Engineer: The target is the dinitrogenase iron-molybdenum cofactor biosynthesis domain-containing protein from Methanobrevibacter arboriphilus.

Target sequence: MSYRIAVTSDDGEYVNQHFGQATHFLLFEVEDDGNYEYLGSVKNNPTCNSDEKNKSEQAIALIDDVSILITQNLGKKPLEICIEKGIKPIISYKAIDDALDQAISDYNQ

Starting minibinder: DGEPYSEEPRRAYLEILSKADEEDIRNFVEMFFERHGLEEEAEYLLENYSFEDLKDVYTELYLEVTRRFDDFDEEGERRVVREFLERMRERKAQ

This is the structural model for those sequences.
Amino acid sequence: MSYRIAVTSDDGEYVNQHFGQATHFLLFEVEDDGNYEYLGSVKNNPTCNSDEKNKSEQAIALIDDVSILITQNLGKKPLEICIEKGIKPIISYKAIDDALDQAISDYNQ
Amino acid sequence: DGEPYSEEPRRAYLEILSKADEEDIRNFVEMFFERHGLEEEAEYLLENYSFEDLKDVYTELYLEVTRRFDDFDEEGERRVVREFLERMRERKAQ
């Protein structure tokens, strides 16, 4: 079964954004053989959501179909939302390709 | 504020943070310190401290910061960098 990964990045090269500051989610689809394909980006605009209490829910709603979220860090509220929705959070500072490879290897265990 | 960390989020963070390897910690120090103009301090830390020491402080700070913030913004990052440097200095002074 295929699944999706979201990565917070604005340079397309490294996992370089915190979840709370993320302006872009890069989406990847992972196939049964572990190969992945870049699907495109989803823009997150934190300033459109002035209510800080709902900010994490609205950002995660943009990626609520992913199985894995790779980011530089994740605050307590978005962590709780990920746990509730079955999204596995990964904290990484690697190049995106390396972070994806590690996440995919760990996911199948 | 001063709320205690509940057991579930703390355990989840510890599991997540335990997976950081040496490349993650090196990049964390470089990226965060460079964003704040502290490239020389990043180089010093990476040359003079073990990966285990850097990872221990990183873990402690992220648990403390995430207990207090729902988000991790620029001010949070600056605080982590400042406190990281202070804690590394304290370890050396002992």
């Amino acid at each position: 079964m295929s699944y999706r990964i979201a990565v917070t990045s604005d340079d397309g090269e490294y996992v370089n954004q915190h979840f709370g500051q993320a302006t872009h989610f890069l989406l990847f689809e992972v196939e049964d053989d572990g190969n992945y394909e870049y699907l495109g980006s989803v823009k997150n605009n934190p300033t459109c959501n002035s209510d800080e209490k709902n900010k994490s829910e609205q950002a995660i709603a943009l990626i609520d179909d992913v199985s894995i979220l790779i980011t530089q860090n994740l605050g307590k509220k978005p962590l709780e939302i990920c746990i509730e929705k079955g999204i596995k959070p990964i904290i990484s500072y690697k190049a995106i390709d390396d972070a994806l490879d590690q996440a995919i290897s760990d996911y199948n265990q | 504020d001063g709320e205690p960390y509940s057991e579930e989020p703390r355990r989840a963070y510890l599991e997540i943070l335990s997976k950081a390897d040496e490349e993650d910690i090196r990049n964390f120090v470089e990226m965060f310190f460079e964003r704040h103009g502290l490239e020389e301090e990043a180089e010093y830390l990476l040359e003079n401290y073990s990966f285990e020491d850097l990872k221990d402080v990183y873990t402690e700070l992220y648990l403390e910061v995430t207990r207090r913030f729902d988000d991790f913004d620029e001010e949070g990052e600056r605080r982590v960098v400042r406190e990281f440097l202070e804690r590394m200095r304290e370890r050396k002074a002992q």

Analyst: All structures and outcomes here are computed predictions, not measurements.

Engineer: Should the binder substitutions Y62F and E74R go into affinity maturation?

Analyst: Yes; they are predicted to boost binding, and this mutant becomes the running best. In helix 4, Y62 hydrogen-bonds to target Y93 and rests against N73. Lacking the hydroxyl, F62 packs against target N73, I91 and Y93. Loop residue E74 only grazes target Q21, and R74 has no stable contact, so nonpolar packing is the likelier explanation, though neither substitution is isolated.

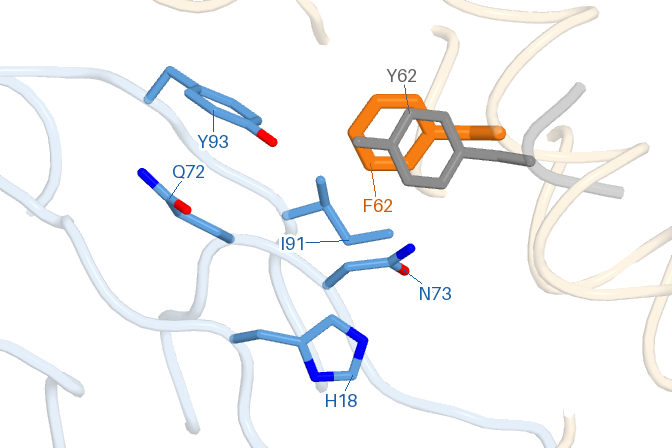
Y62F, with the old side chain gray, the new one orange, and target N73, I91 and Y93 blue. Here and below, any dashes link polar atoms that lie close in one sampled model; some don't hold up in repeat predictions, and the text doesn't count them.

Engineer: Do P9E and F72K make a better or a worse binder?

Analyst: A far worse one, by prediction, with no reliable pose. P9 in helix 1 only brushes target K76 and L79, whereas loop residue F72 lies against target H18 and Q21. Trading that ring for a charge may be the cost.

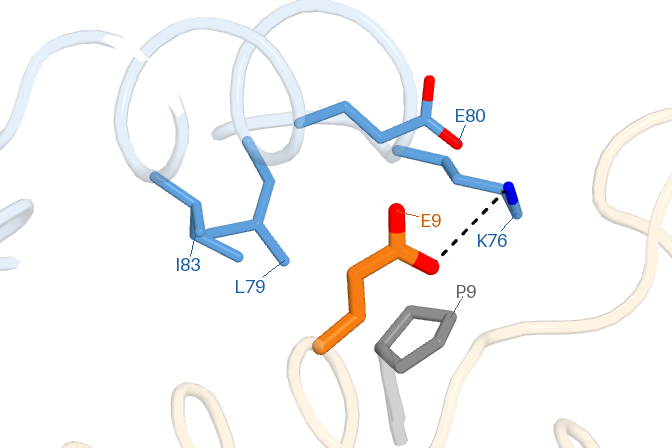
P9E beside target K76, L79 and E80.

Engineer: Are A12L, D71G and D73M together neutral for binding?

Analyst: No, they are predicted to be very detrimental. A12 in helix 1 skims target L79. In the binder's loop, D73 has no stable partner, while D71 forms a salt bridge with target K55 and a backbone hydrogen bond with E52. Glycine cannot keep the bridge, but without a dependable pose the cause stays open.

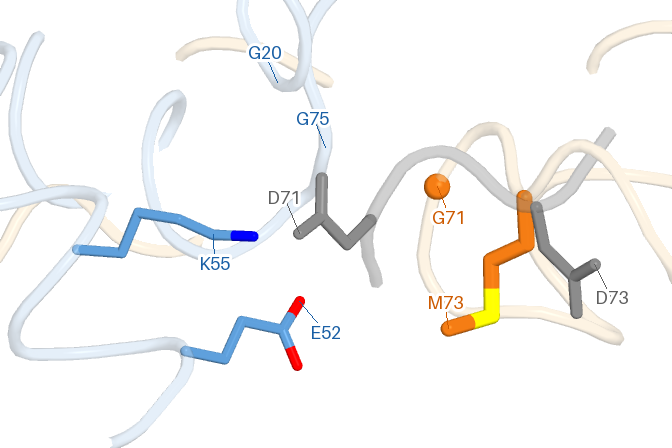
D71G and D73M laid onto the earlier pose, near target E52 and K55.

Engineer: Should D71G with F72K go forward?

Analyst: No; the pair seems to undermine binding in the model. The binder sits differently, and neither new residue holds a contact. Losing the loop's grip on target E52, K55, H18 and Q21 may explain the shift.

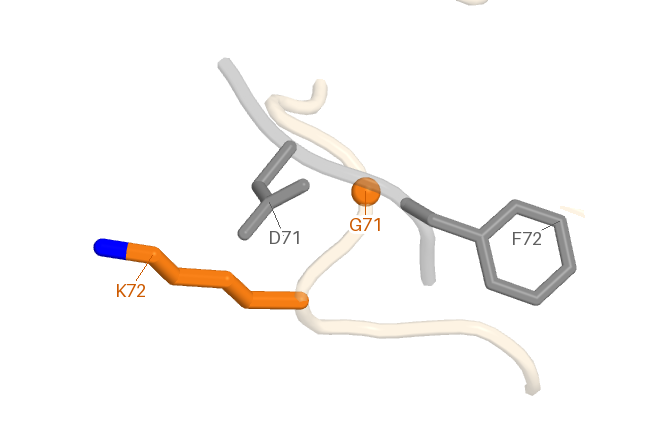
D71G and F72K, with the old binder laid onto the new pose.

Engineer: Is the binder better or worse with K19N, E23Y and R35Q?

Analyst: Much worse, as predicted binding goes, and it cannot be placed confidently. K19 in helix 1 hardly reaches target Q102 and D106. In helix 2, E23 lies against target K94 and D98 and hydrogen-bonds to the A95 backbone, while binder R35 bonds to target Q72. Disturbing these polar contacts could be responsible.

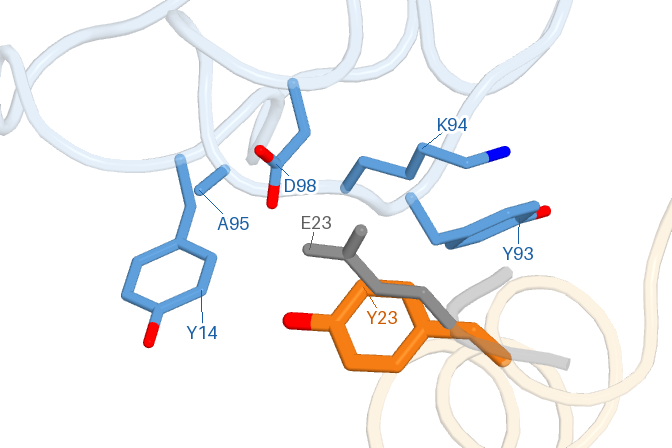
E23Y near target K94, A95 and D98.

Engineer: Is T66V with D71G a neutral change?

Analyst: No, it is computed to be detrimental. Position 66 in helix 4 swaps a backbone hydrogen bond with target K76 for one with N73, where the valine also packs. G71 gives up target E52 and K55, and binder M31 and F62 come off target Y93. Those losses may outweigh the gains.

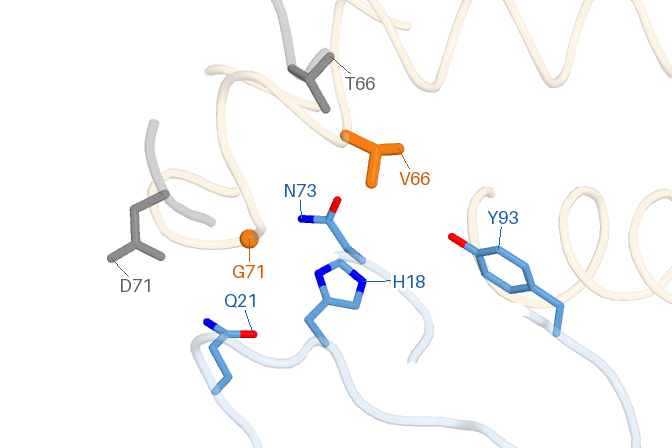
T66V and D71G near target H18, Q21 and N73, with the old binder laid onto the new pose.

Engineer: Do V65Q and F72K belong in affinity maturation?

Analyst: No; they are expected to weaken binding. Position 65 in helix 4 has no lasting contact either way. K72 loses the ring's packing against target H18 and Q21 and sits near target K55, where the positive charges probably repel. Binder R35 also loses its bond to target Q72.

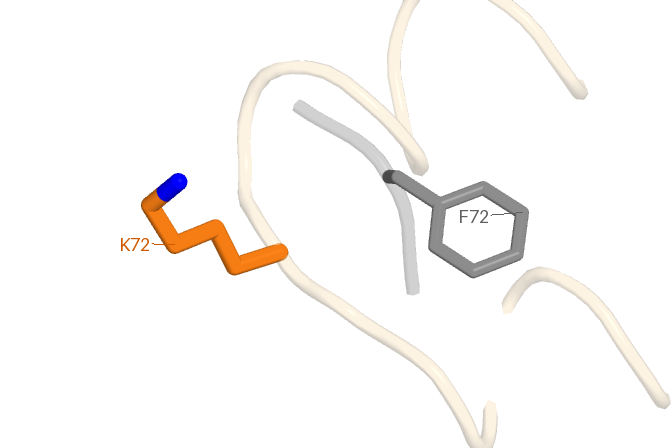
F72K, with the old binder laid onto the new pose.

Engineer: Would P9E, A20L and D73M improve or worsen the binder?

Analyst: They improve predicted binding, giving a new running best. E9 forms a salt bridge with target K76, which proline merely brushed, although it also nears negatively charged target E80. Loop residue L20 reaches target I91, where alanine had no steady contact, and M73 now grazes target Q21. Charge pairing and hydrophobic packing could both help. P9E and D73M also appear in losing mutants, so a group's result is no verdict on each member.

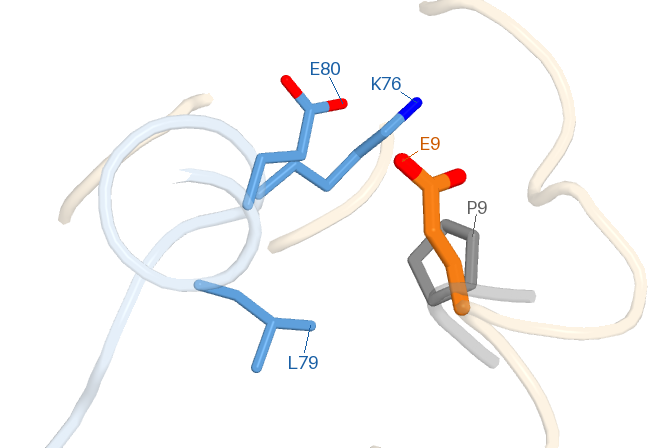
P9E with target K76, L79 and E80.

Engineer: Are F32I and F62M neutral?

Analyst: Yes, about neutral in the prediction, so the running best stays. F32 in helix 2 packs against target Y93, and F62 against target N73 and I91; their replacements make only glancing contact. New hydrogen bonds from binder R35 to target Q72 and the N16 backbone may compensate.

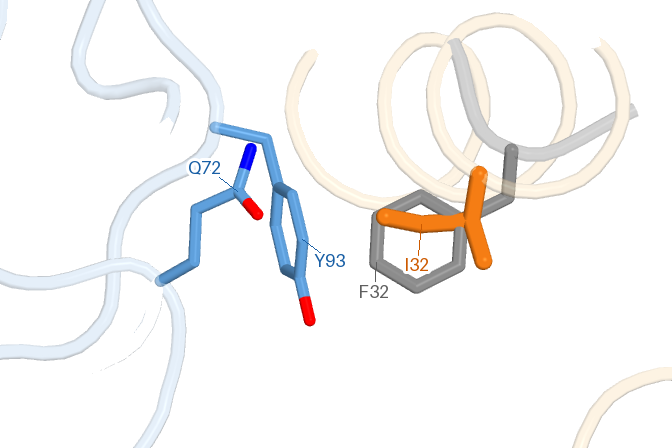
F32I beside target Q72 and Y93.

Engineer: Should R67Q and D70Y be carried forward?

Analyst: Optional; modelled binding seems unaffected, and they are left out. Both original residues touch the target only lightly. Q67 in helix 4 hydrogen-bonds to target N73, while loop residue Y70 bonds to the target's G20 backbone and lies along N73, L74 and G75. The contacts don't explain why this brings no gain.

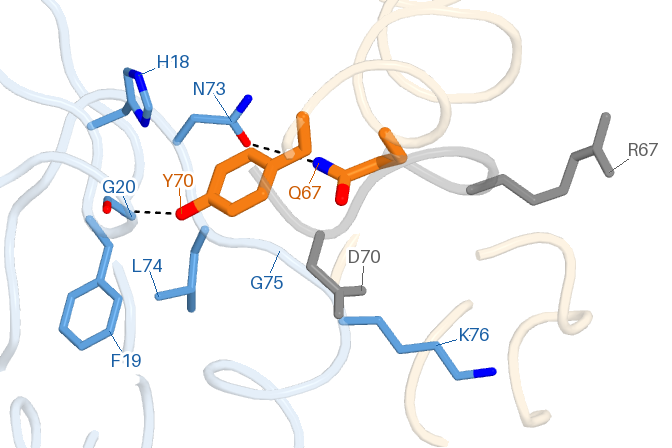
D70Y and R67Q near target G20, N73, L74 and G75, with the old binder laid onto the new pose.

Engineer: Do L20F, E23A and F62H give a better or a worse binder?

Analyst: A far worse one in the model, with no trustworthy pose. L20 and F62 both pack against target I91, and E23 against target K94. Extra bulk at 20, a shortened side chain at 23 or a polar ring at 62 could each be at fault.

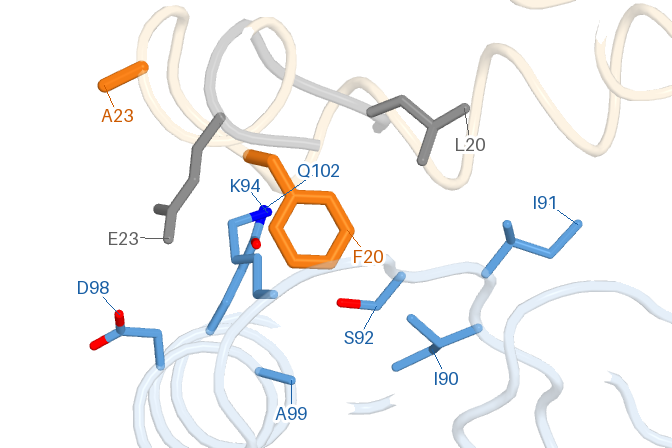
L20F and E23A laid onto the earlier pose, near target I91, K94 and D98.

Engineer: Is E23A with F72H neutral?

Analyst: No, it is predicted to be strongly detrimental, and the pose is uncertain. Alanine would relieve E23's closeness to negatively charged target D98, but would remove the side chain lying against target K94. F72, which now rests on target N73, becomes smaller and more polar. Either loss might matter.

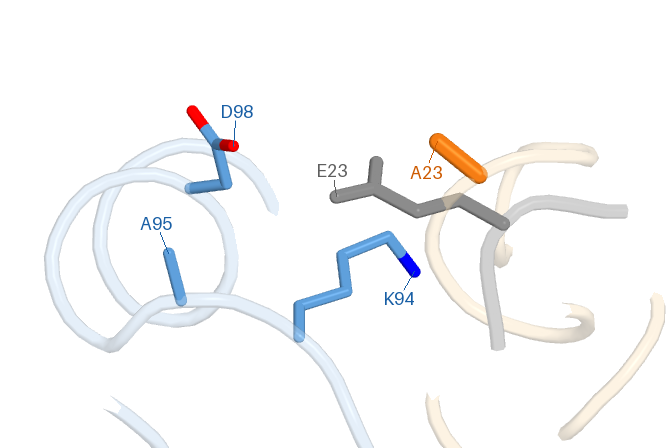
E23A laid onto the earlier pose, beside target K94, A95 and D98.

Engineer: Should L17I and D24H go into affinity maturation?

Analyst: No; predicted binding falls sharply, leaving no credible pose. L17 in helix 1 only skims target I91. D24 in helix 2 hydrogen-bonds to target S92 and the Y93 backbone, and forms a salt bridge with K94. Histidine, larger and lacking the negative charge, probably cannot sustain that network.

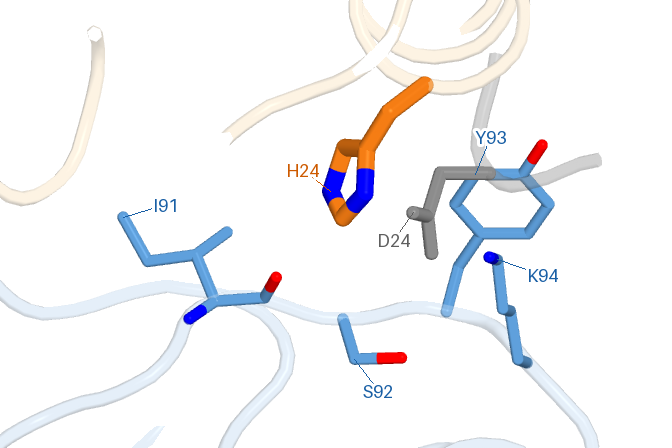
D24H among target S92, Y93 and K94.

Engineer: Better or worse with Y13H and F32V?

Analyst: Worse, by prediction. Y13 in helix 1 hydrogen-bonds to the target backbone at L74, G75 and K76. The shorter histidine keeps its packing against target L79 but loses those bonds, and V32 scarcely reaches target Y93. Since the F32I mutant holds level, I suspect Y13H more, though it isn't isolated.

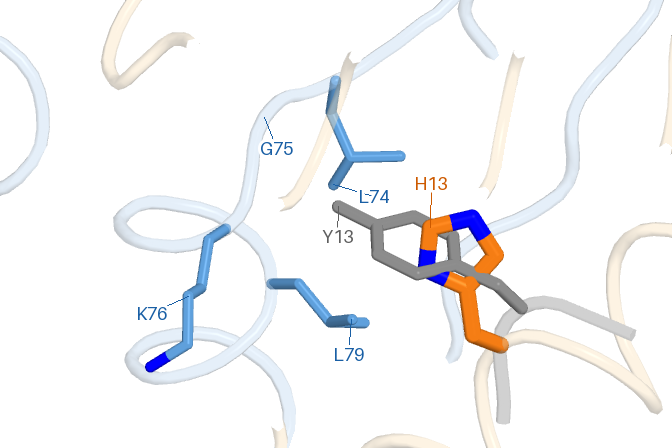
Y13H beside target L74, G75, K76 and L79.

Engineer: Are L17A and F28Q neutral for binding?

Analyst: No, they are computed to be highly detrimental, with no settled pose. L17 has little contact with target I91, but F28 in helix 2 lies against target Y93, and glutamine is a poor stand-in for a nonpolar ring. Losing both hydrophobic side chains might also loosen the binder's fold.

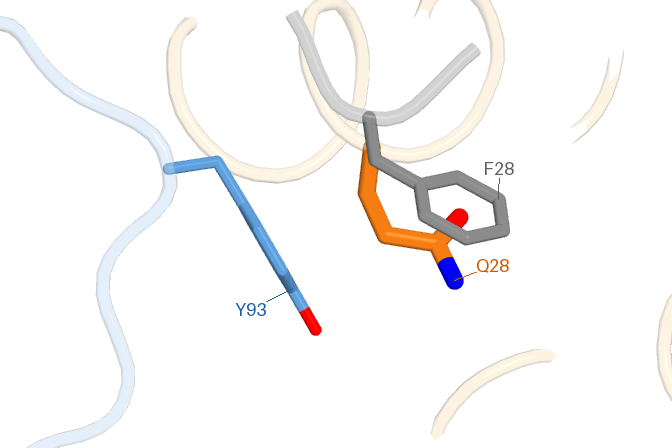
F28Q next to target Y93.

Engineer: Should D70G and D71G go forward?

Analyst: Yes; they are expected to strengthen binding, and this becomes the running best. D70 makes only faint contacts. D71 by now has no salt bridge with target K55 and merely sits near the like-charged target E52. The glycines just graze target G75 and N73, while binder T66 gains a hydrogen bond to target N73, and binder P4 a backbone one to target K76. Less repulsion and a more flexible loop may allow this. The earlier D71G mutants have a bridge to lose, which could explain the contrast.

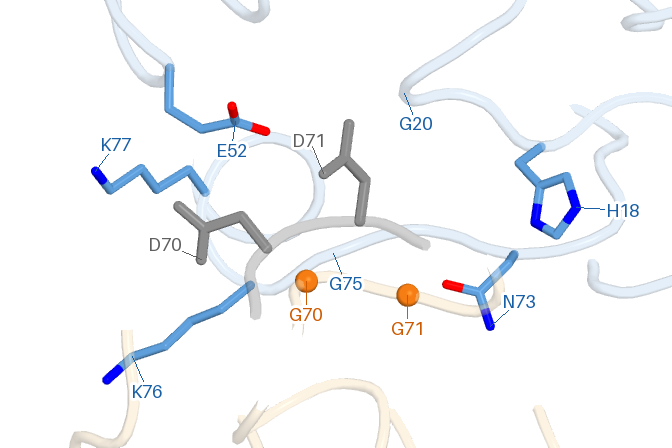
D70G and D71G near target E52, N73 and G75.

Engineer: Which design is best overall?

Analyst: That last mutant, carrying P9E, A20L, Y62F, D70G, D71G, D73M and E74R. It is predicted to bind far better than the start, with a confidently modelled interface.

Final sequence: DGEPYSEEERRAYLEILSKLDEEDIRNFVEMFFERHGLEEEAEYLLENYSFEDLKDVYTELFLEVTRRFGGFMREGERRVVREFLERMRERKAQ

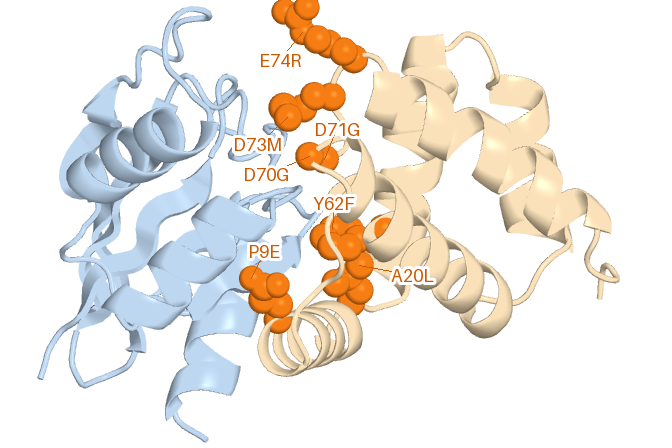
The final complex, with the target pale blue, the binder pale orange and side chains that differ from the start as orange spheres.

Engineer: What does this target want from a binder?

Analyst: The predictions favor nonpolar cover for target I91, from binder I16, L20 and F62, and for target Y93, from binder F28, F32 and Y58. They favor tyrosine at 13 to reach the target's L74–K76 backbone, aspartate at 24 for target S92, Y93 and K94, and glutamates at 9 and 23 beside target K76 and K94 respectively. In the binder's loop, they favor paired glycines at 70 and 71 with F72 retained.

They disfavor mutants that replace E23 or D24, shorten Y13, or put polar residues at 28 or 72, although each of these lessons comes from substitutions made in combination.